# Reading the Interface Between a Minibinder and SulA

Our starting design was a 72-residue minibinder that sat with one strand along a strand of its target and a helix against the target's helical face. That target was SulA, the SOS cell division inhibitor of Gammaproteobacteria. All the structures and binding outcomes here were predicted by computer, and none was measured experimentally.

Target sequence: MTNIARVIPQHTPNQKTASGVTELVLTSDSPEQLALLLPMIAFLSNSASDRWITWIAPHNISRDLLESYGVNTRFIRVIHAQDPQALLWITWEALSAGNSHTVISSPGKLSDKELSQLETAAAKGQCQGLLLRVR

Starting binder: MPRREYRLYHNPEEGDPEGAPFVIRAVLIEGDRETTGYLEFRSERARRRFADEDLPALQRQGQAFLDALAAQ

I'll mark target residues as SulA's, and all others belong to the binder. On the binder's third strand, Y38 and E40 made backbone hydrogen bonds with SulA's V25 and E23, while L39 lay against SulA's T22, L24 and M40. From the helix, L58, Q61 and F65 gathered around SulA's F43. Each variant was built on the best design so far, the working design, and compared with it.

## 1. Q61→N

Let's begin on the helix, where Q61→N was expected to reduce affinity. Glutamine had rested against SulA's F43. Asparagine is one carbon shorter and may have fallen short, but the modelled pose was too uncertain to tell. Q61 stayed.

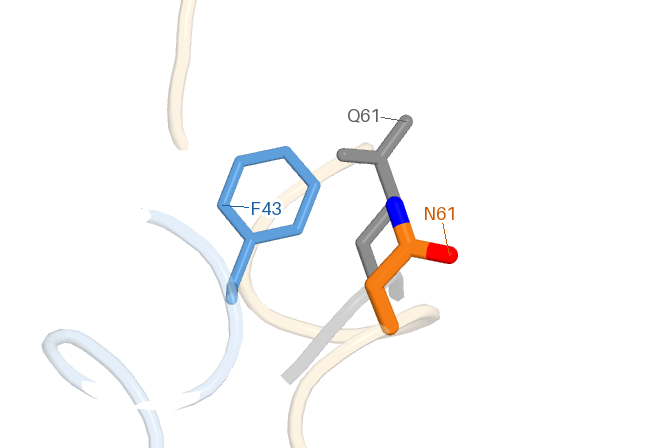
Q61→N beside SulA's F43, with the old side chain in gray, the new one in orange and the target in blue. Here and below, any dashes link polar atoms that lie close in one sampled model; only those that persist from model to model count as bonds in the text.

## 2. R42→E

R42→E, in the loop after the third strand, was expected to reduce affinity and was dropped. Arginine had touched SulA's L115, and the variant gave no reliable pose. Repulsion from SulA's nearby D112 and E119 is one possible explanation.

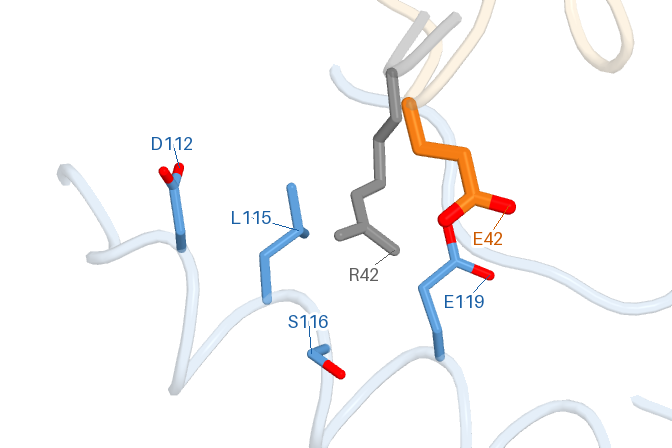
R42→E with SulA's D112, L115, S116 and E119.

## 3. F65→W

With F65→W on the helix, predicted affinity was about the same. Phenylalanine had met SulA's A42, F43 and N46, and the larger ring gave up the F43 contact. Elsewhere, R33 and R42 gained salt bridges to SulA's E32 and E119, without evident net benefit. The starting design remained our reference.

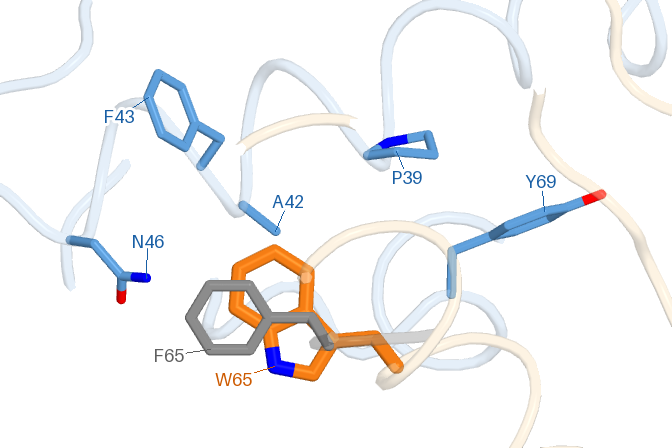
F65→W among SulA's P39, A42, F43, N46 and Y69.

## 4. E40→R + E53→R

Together, E40→R + E53→R were expected to enhance affinity greatly. On the third strand, E40 had formed a salt bridge with SulA's R133 but sat close to SulA's negative E23. Arginine preserved the backbone bond to that glutamate and the packing against SulA's V25. Relief of repulsion may have helped, although R40 now faced like charges in SulA's R133 and R135.

On the helix, E53 had grazed SulA's K16, and R53 found no lasting partner. Meanwhile, E18 picked up a salt bridge to SulA's R133, and Y6 hydrogen-bonded to the backbone of SulA's L36. We cannot credit either mutation alone. Both entered the working design.

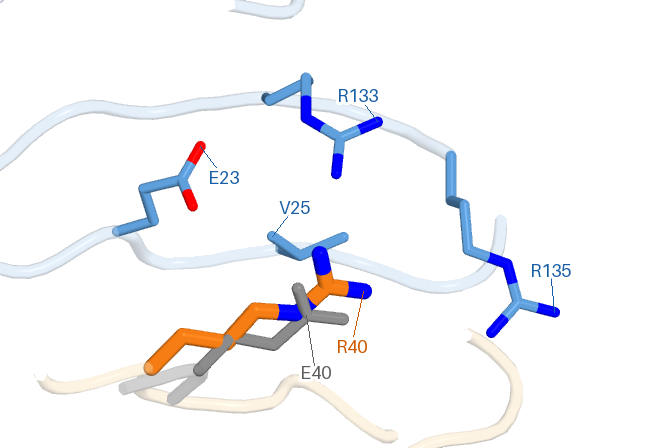
E40→R with SulA's E23, V25, R133 and R135.

## 5. P17→Q

The loop mutation P17→Q left expected affinity essentially unchanged and was not kept. Proline had leaned on SulA's R135, whereas glutamine made no consistent contact. That interaction may have been dispensable, or offset by gains such as a salt bridge from R42 to SulA's E119.

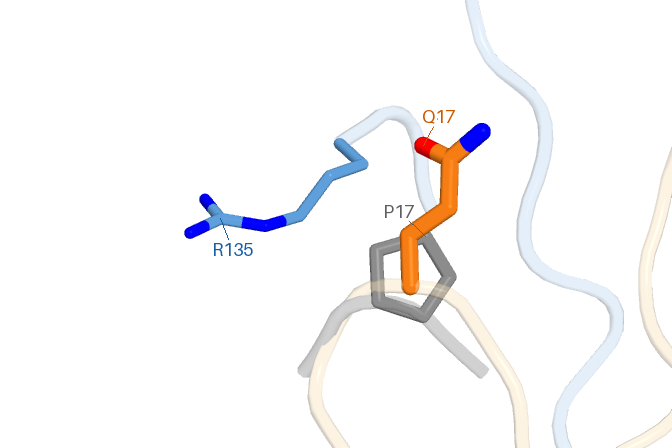
P17→Q beside SulA's R135.

## 6. Y6→L + G37→A

Next came Y6→L + G37→A, with little change in predicted affinity. On the first strand, leucine still touched SulA's P39 but lost tyrosine's hydrogen bond and packing with SulA's L36. On the third, alanine reached SulA's L26 and L36, which glycine had only skimmed. Loss and gain may have cancelled, and neither mutation was carried forward.

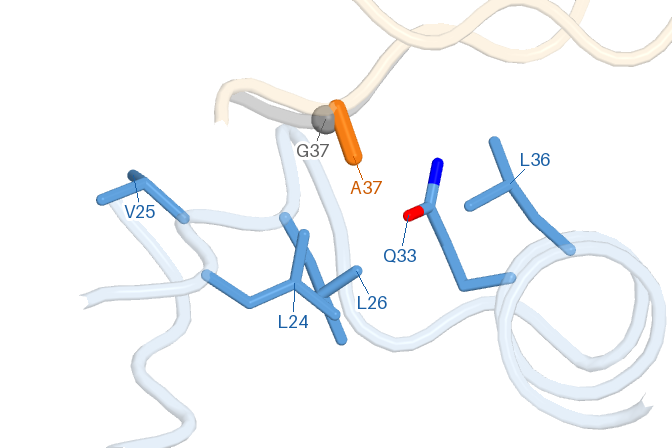
G37→A among SulA's L24, V25, L26, Q33 and L36.

## 7. R42→E

On the updated working design, R42→E was expected to reduce affinity sharply. Here arginine had formed a salt bridge with SulA's D112, hydrogen-bonded to its S116 and lain against its V21, L115 and E119. Glutamate lost all of this and put a negative charge near SulA's E119. This acidic patch appeared to favor a long, positive side chain, and R42 stayed.

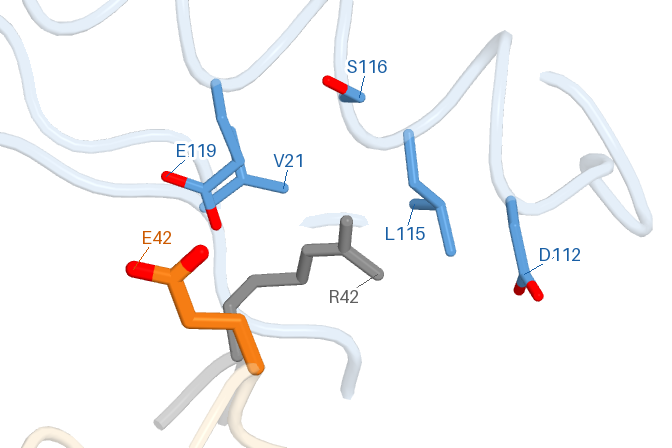
R42→E with SulA's V21, D112, L115, S116 and E119.

## 8. D54→Y

Back on the helix, D54→Y was expected to reduce affinity greatly and was set aside. Aspartate had touched SulA's F43, and tyrosine reached SulA's L44 as well. But the binder shifted, separating A26 from SulA's L36 and R42 from SulA's V21. Making room for the ring may have spoiled the fit elsewhere.

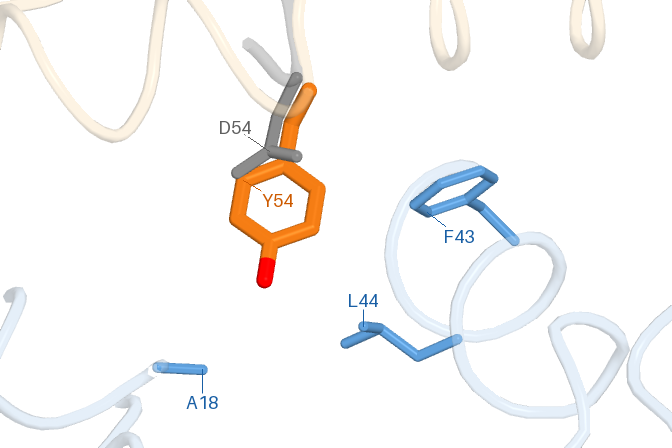
D54→Y with SulA's A18, F43 and L44.

## 9. L8→V

L8→V, on the first strand, was expected to reduce affinity by a wide margin. Leucine had only brushed SulA's M40, and valine made no persistent contact, so the interface hardly explains the result. Perhaps leucine supported the binder's own core. It was retained.

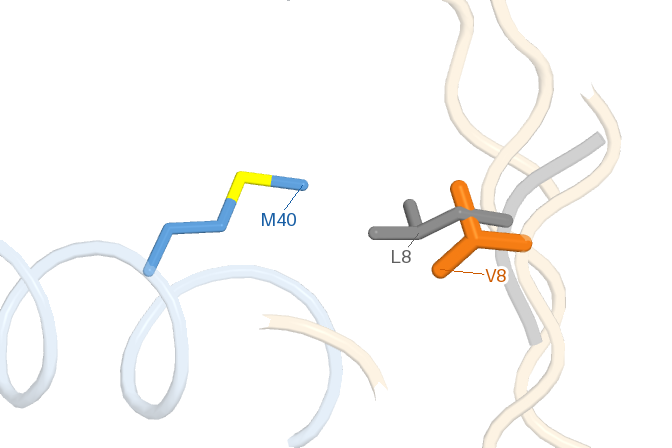
L8→V near SulA's M40.

## 10. R42→W + L69→S

The pair R42→W + L69→S was expected to reduce affinity steeply. Tryptophan still lay against SulA's V21 and E119 but lacked arginine's polar links to SulA's D112 and S116. On the helix, the small serine lost leucine's contact with SulA's Y69. Either mutation could have been responsible, and both were discarded.

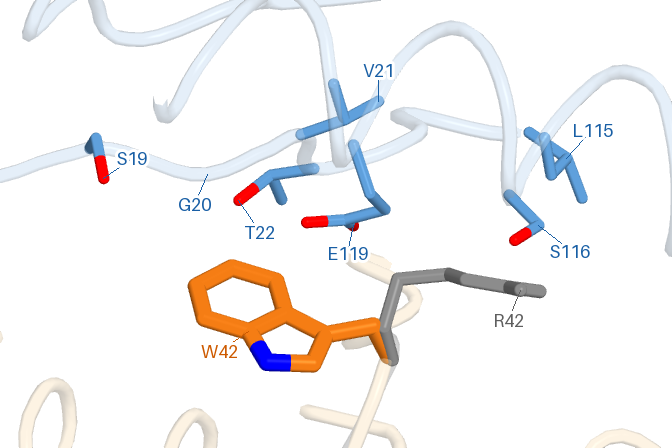
R42→W with SulA's V21, L115, S116 and E119 among the surrounding residues.

## 11. T36→K

On the third strand, T36→K was expected to enhance affinity, and it joined the working design. Threonine had shared a backbone hydrogen bond with SulA's T27, while in this model lysine only grazed SulA's T27, Q33 and L36. Farther along, Y38 settled against SulA's V25, and R40 moved its packing from that valine to SulA's E23. These changes offer no clear explanation for the gain.

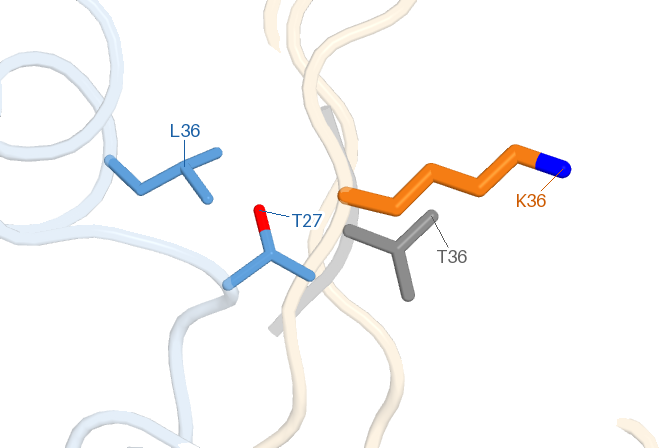
T36→K beside SulA's T27 and L36.

## 12. F65→R

The helix mutation F65→R was expected to enhance affinity. Phenylalanine had by now been resting on SulA's A42, Y69 and G70. Arginine stayed against SulA's Y69 and added a hydrogen bond to its backbone. A flexible donor that could reach the backbone may have suited this spot better than either aromatic side chain. R65 was carried forward.

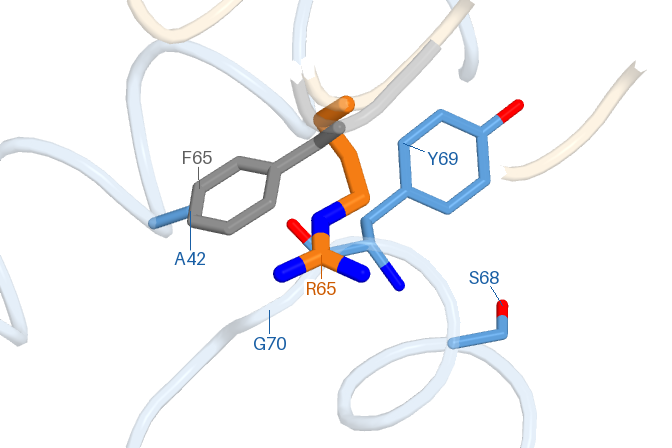
F65→R with SulA's A42, S68, Y69 and G70.

## 13. A57→Y

A57→Y, also on the helix, was expected to reduce affinity and was not adopted. Tyrosine pressed against SulA's F43, which alanine had scarcely reached. However, E18 lost a salt bridge to SulA's K109, and T35 traded SulA's E32 for its Q33. As at position 54, added bulk may have carried costs elsewhere.

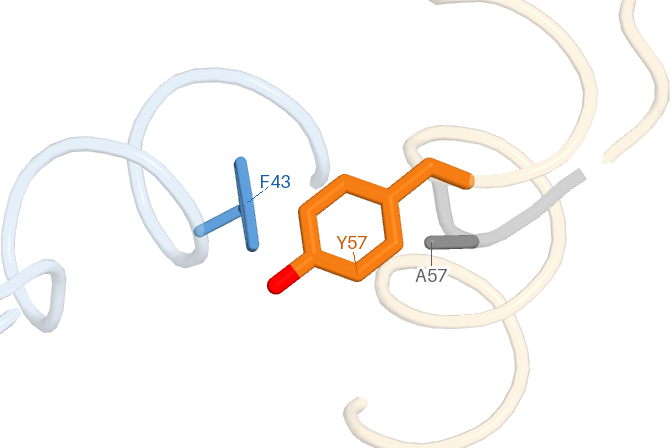
A57→Y beside SulA's F43.

## 14. G37→Y + L66→F

Combining G37→Y + L66→F was expected to reduce affinity. Tyrosine reached from the strand to SulA's L24, L26 and L36, where glycine had made little contact. On the helix, phenylalanine kept leucine's contact with SulA's Y69 and added its P39. Yet Y6 lost its hold on SulA's L36, suggesting crowding by one or both rings. Neither was kept.

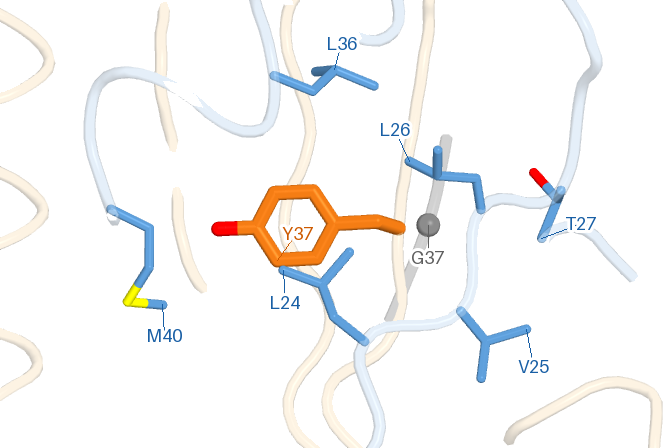
G37→Y among SulA's L24, V25, L26, T27, L36 and M40.

## 15. G37→W + L58→E

G37→W + L58→E was expected to reduce affinity severely. Tryptophan met the same SulA leucines as tyrosine had, and Y6 again lost its hydrogen bond. On the helix, glutamate abandoned leucine's packing against SulA's M40 and F43. Bulk on the strand and charge at a hydrophobic patch are both plausible causes. The working design stood.

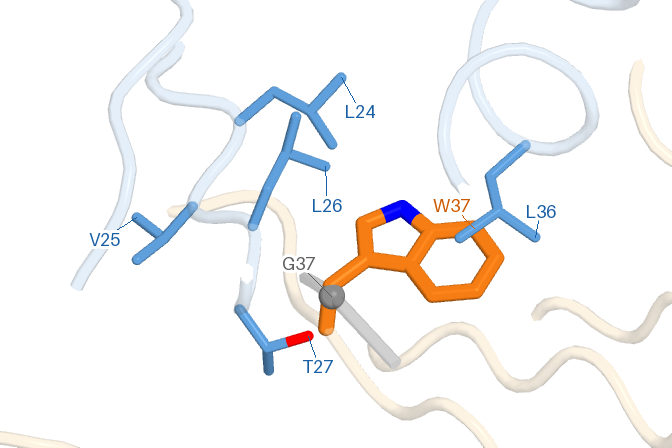
G37→W among SulA's L24, V25, L26, T27 and L36.

## 16. K36→L

K36→L made no appreciable difference to predicted affinity, so lysine stayed. In this comparison, both residues hydrogen-bonded to SulA's T27 through their backbones. Since leucine did about as well, lysine's charge probably did not explain its advantage over threonine.

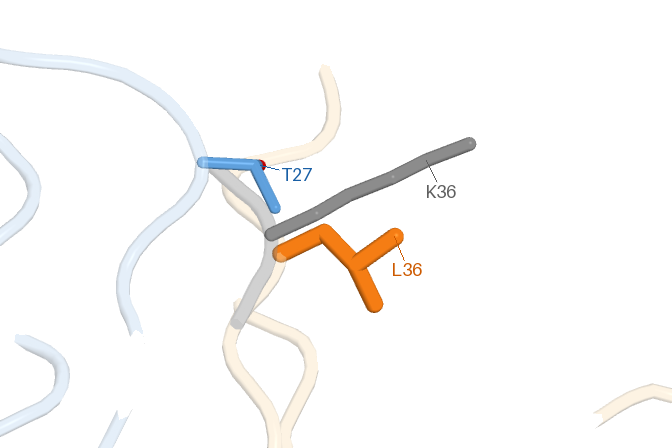
K36→L beside SulA's T27.

## 17. Y6→R

On the first strand, Y6→R was expected to reduce affinity and was dropped. Arginine still touched SulA's L36 and P39 but lacked tyrosine's hydrogen bond. Recall that leucine, alongside G37→A, had lost that bond with little net effect. The trouble here may therefore have been a charge against a nonpolar surface.

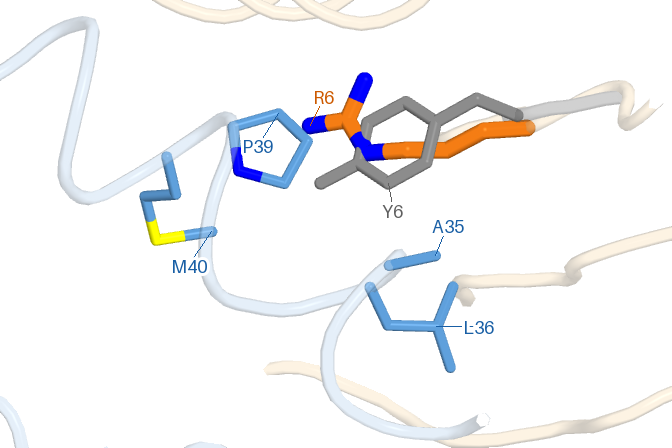
Y6→R with SulA's A35, L36, P39 and M40.

## 18. R65→D

R65→D, on the helix, was expected to reduce affinity. Arginine's packing and hydrogen bond with SulA's Y69 disappeared, leaving aspartate in glancing contact with SulA's A42. A short carboxylate cannot donate such a bond, which fits our earlier reading. R65 stayed.

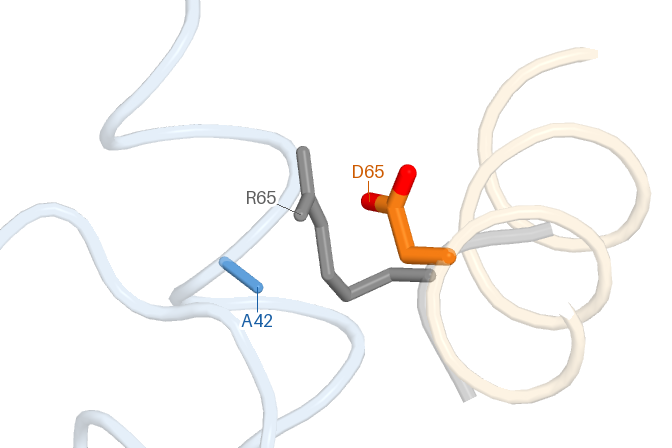
R65→D near SulA's A42, with the old binder superimposed on the new pose.

## What SulA wants from a binder

The best design overall was variant 12, carrying T36→K + E40→R + E53→R + F65→R. Together these mutations were expected to enhance affinity greatly over the start, and the interface was modelled with confidence.

Final binder: MPRREYRLYHNPEEGDPEGAPFVIRAVLIEGDRETKGYLRFRSERARRRFADRDLPALQRQGQARLDALAAQ

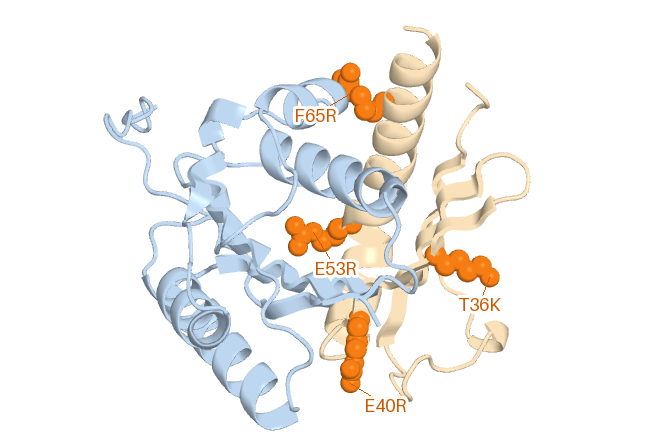
The final complex, with SulA in pale blue, the binder in pale orange and side chains that differ from the start as orange spheres.

So what should you take away? The predictions favored a strand pairing through positions 36, 38 and 40 with SulA's T27, V25 and E23. They favored arginine at 42 for the acidic patch around SulA's D112 and E119, and at 65 for the backbone of SulA's Y69. Arginine at 40 formed a salt bridge with SulA's E23 in the final model, though its contribution was never separated from that of R53.

Hydrophobic contacts completed the favored interface: Y6 against SulA's L36 and P39, L39 against its L24 and M40, and L58 against its M40 and F43. Leucine was strongly preferred to valine at 8, for reasons the contacts left open.

The predictions argued against acids at 42 and 65, arginine at 6, a shorter side chain at 61 and tyrosine at 54 or 57. Less directly, paired mutations cautioned against large rings at 37 and an acid at 58. Against this target, well-placed charges and hydrogen bonds fared better in the models than added aromatic bulk.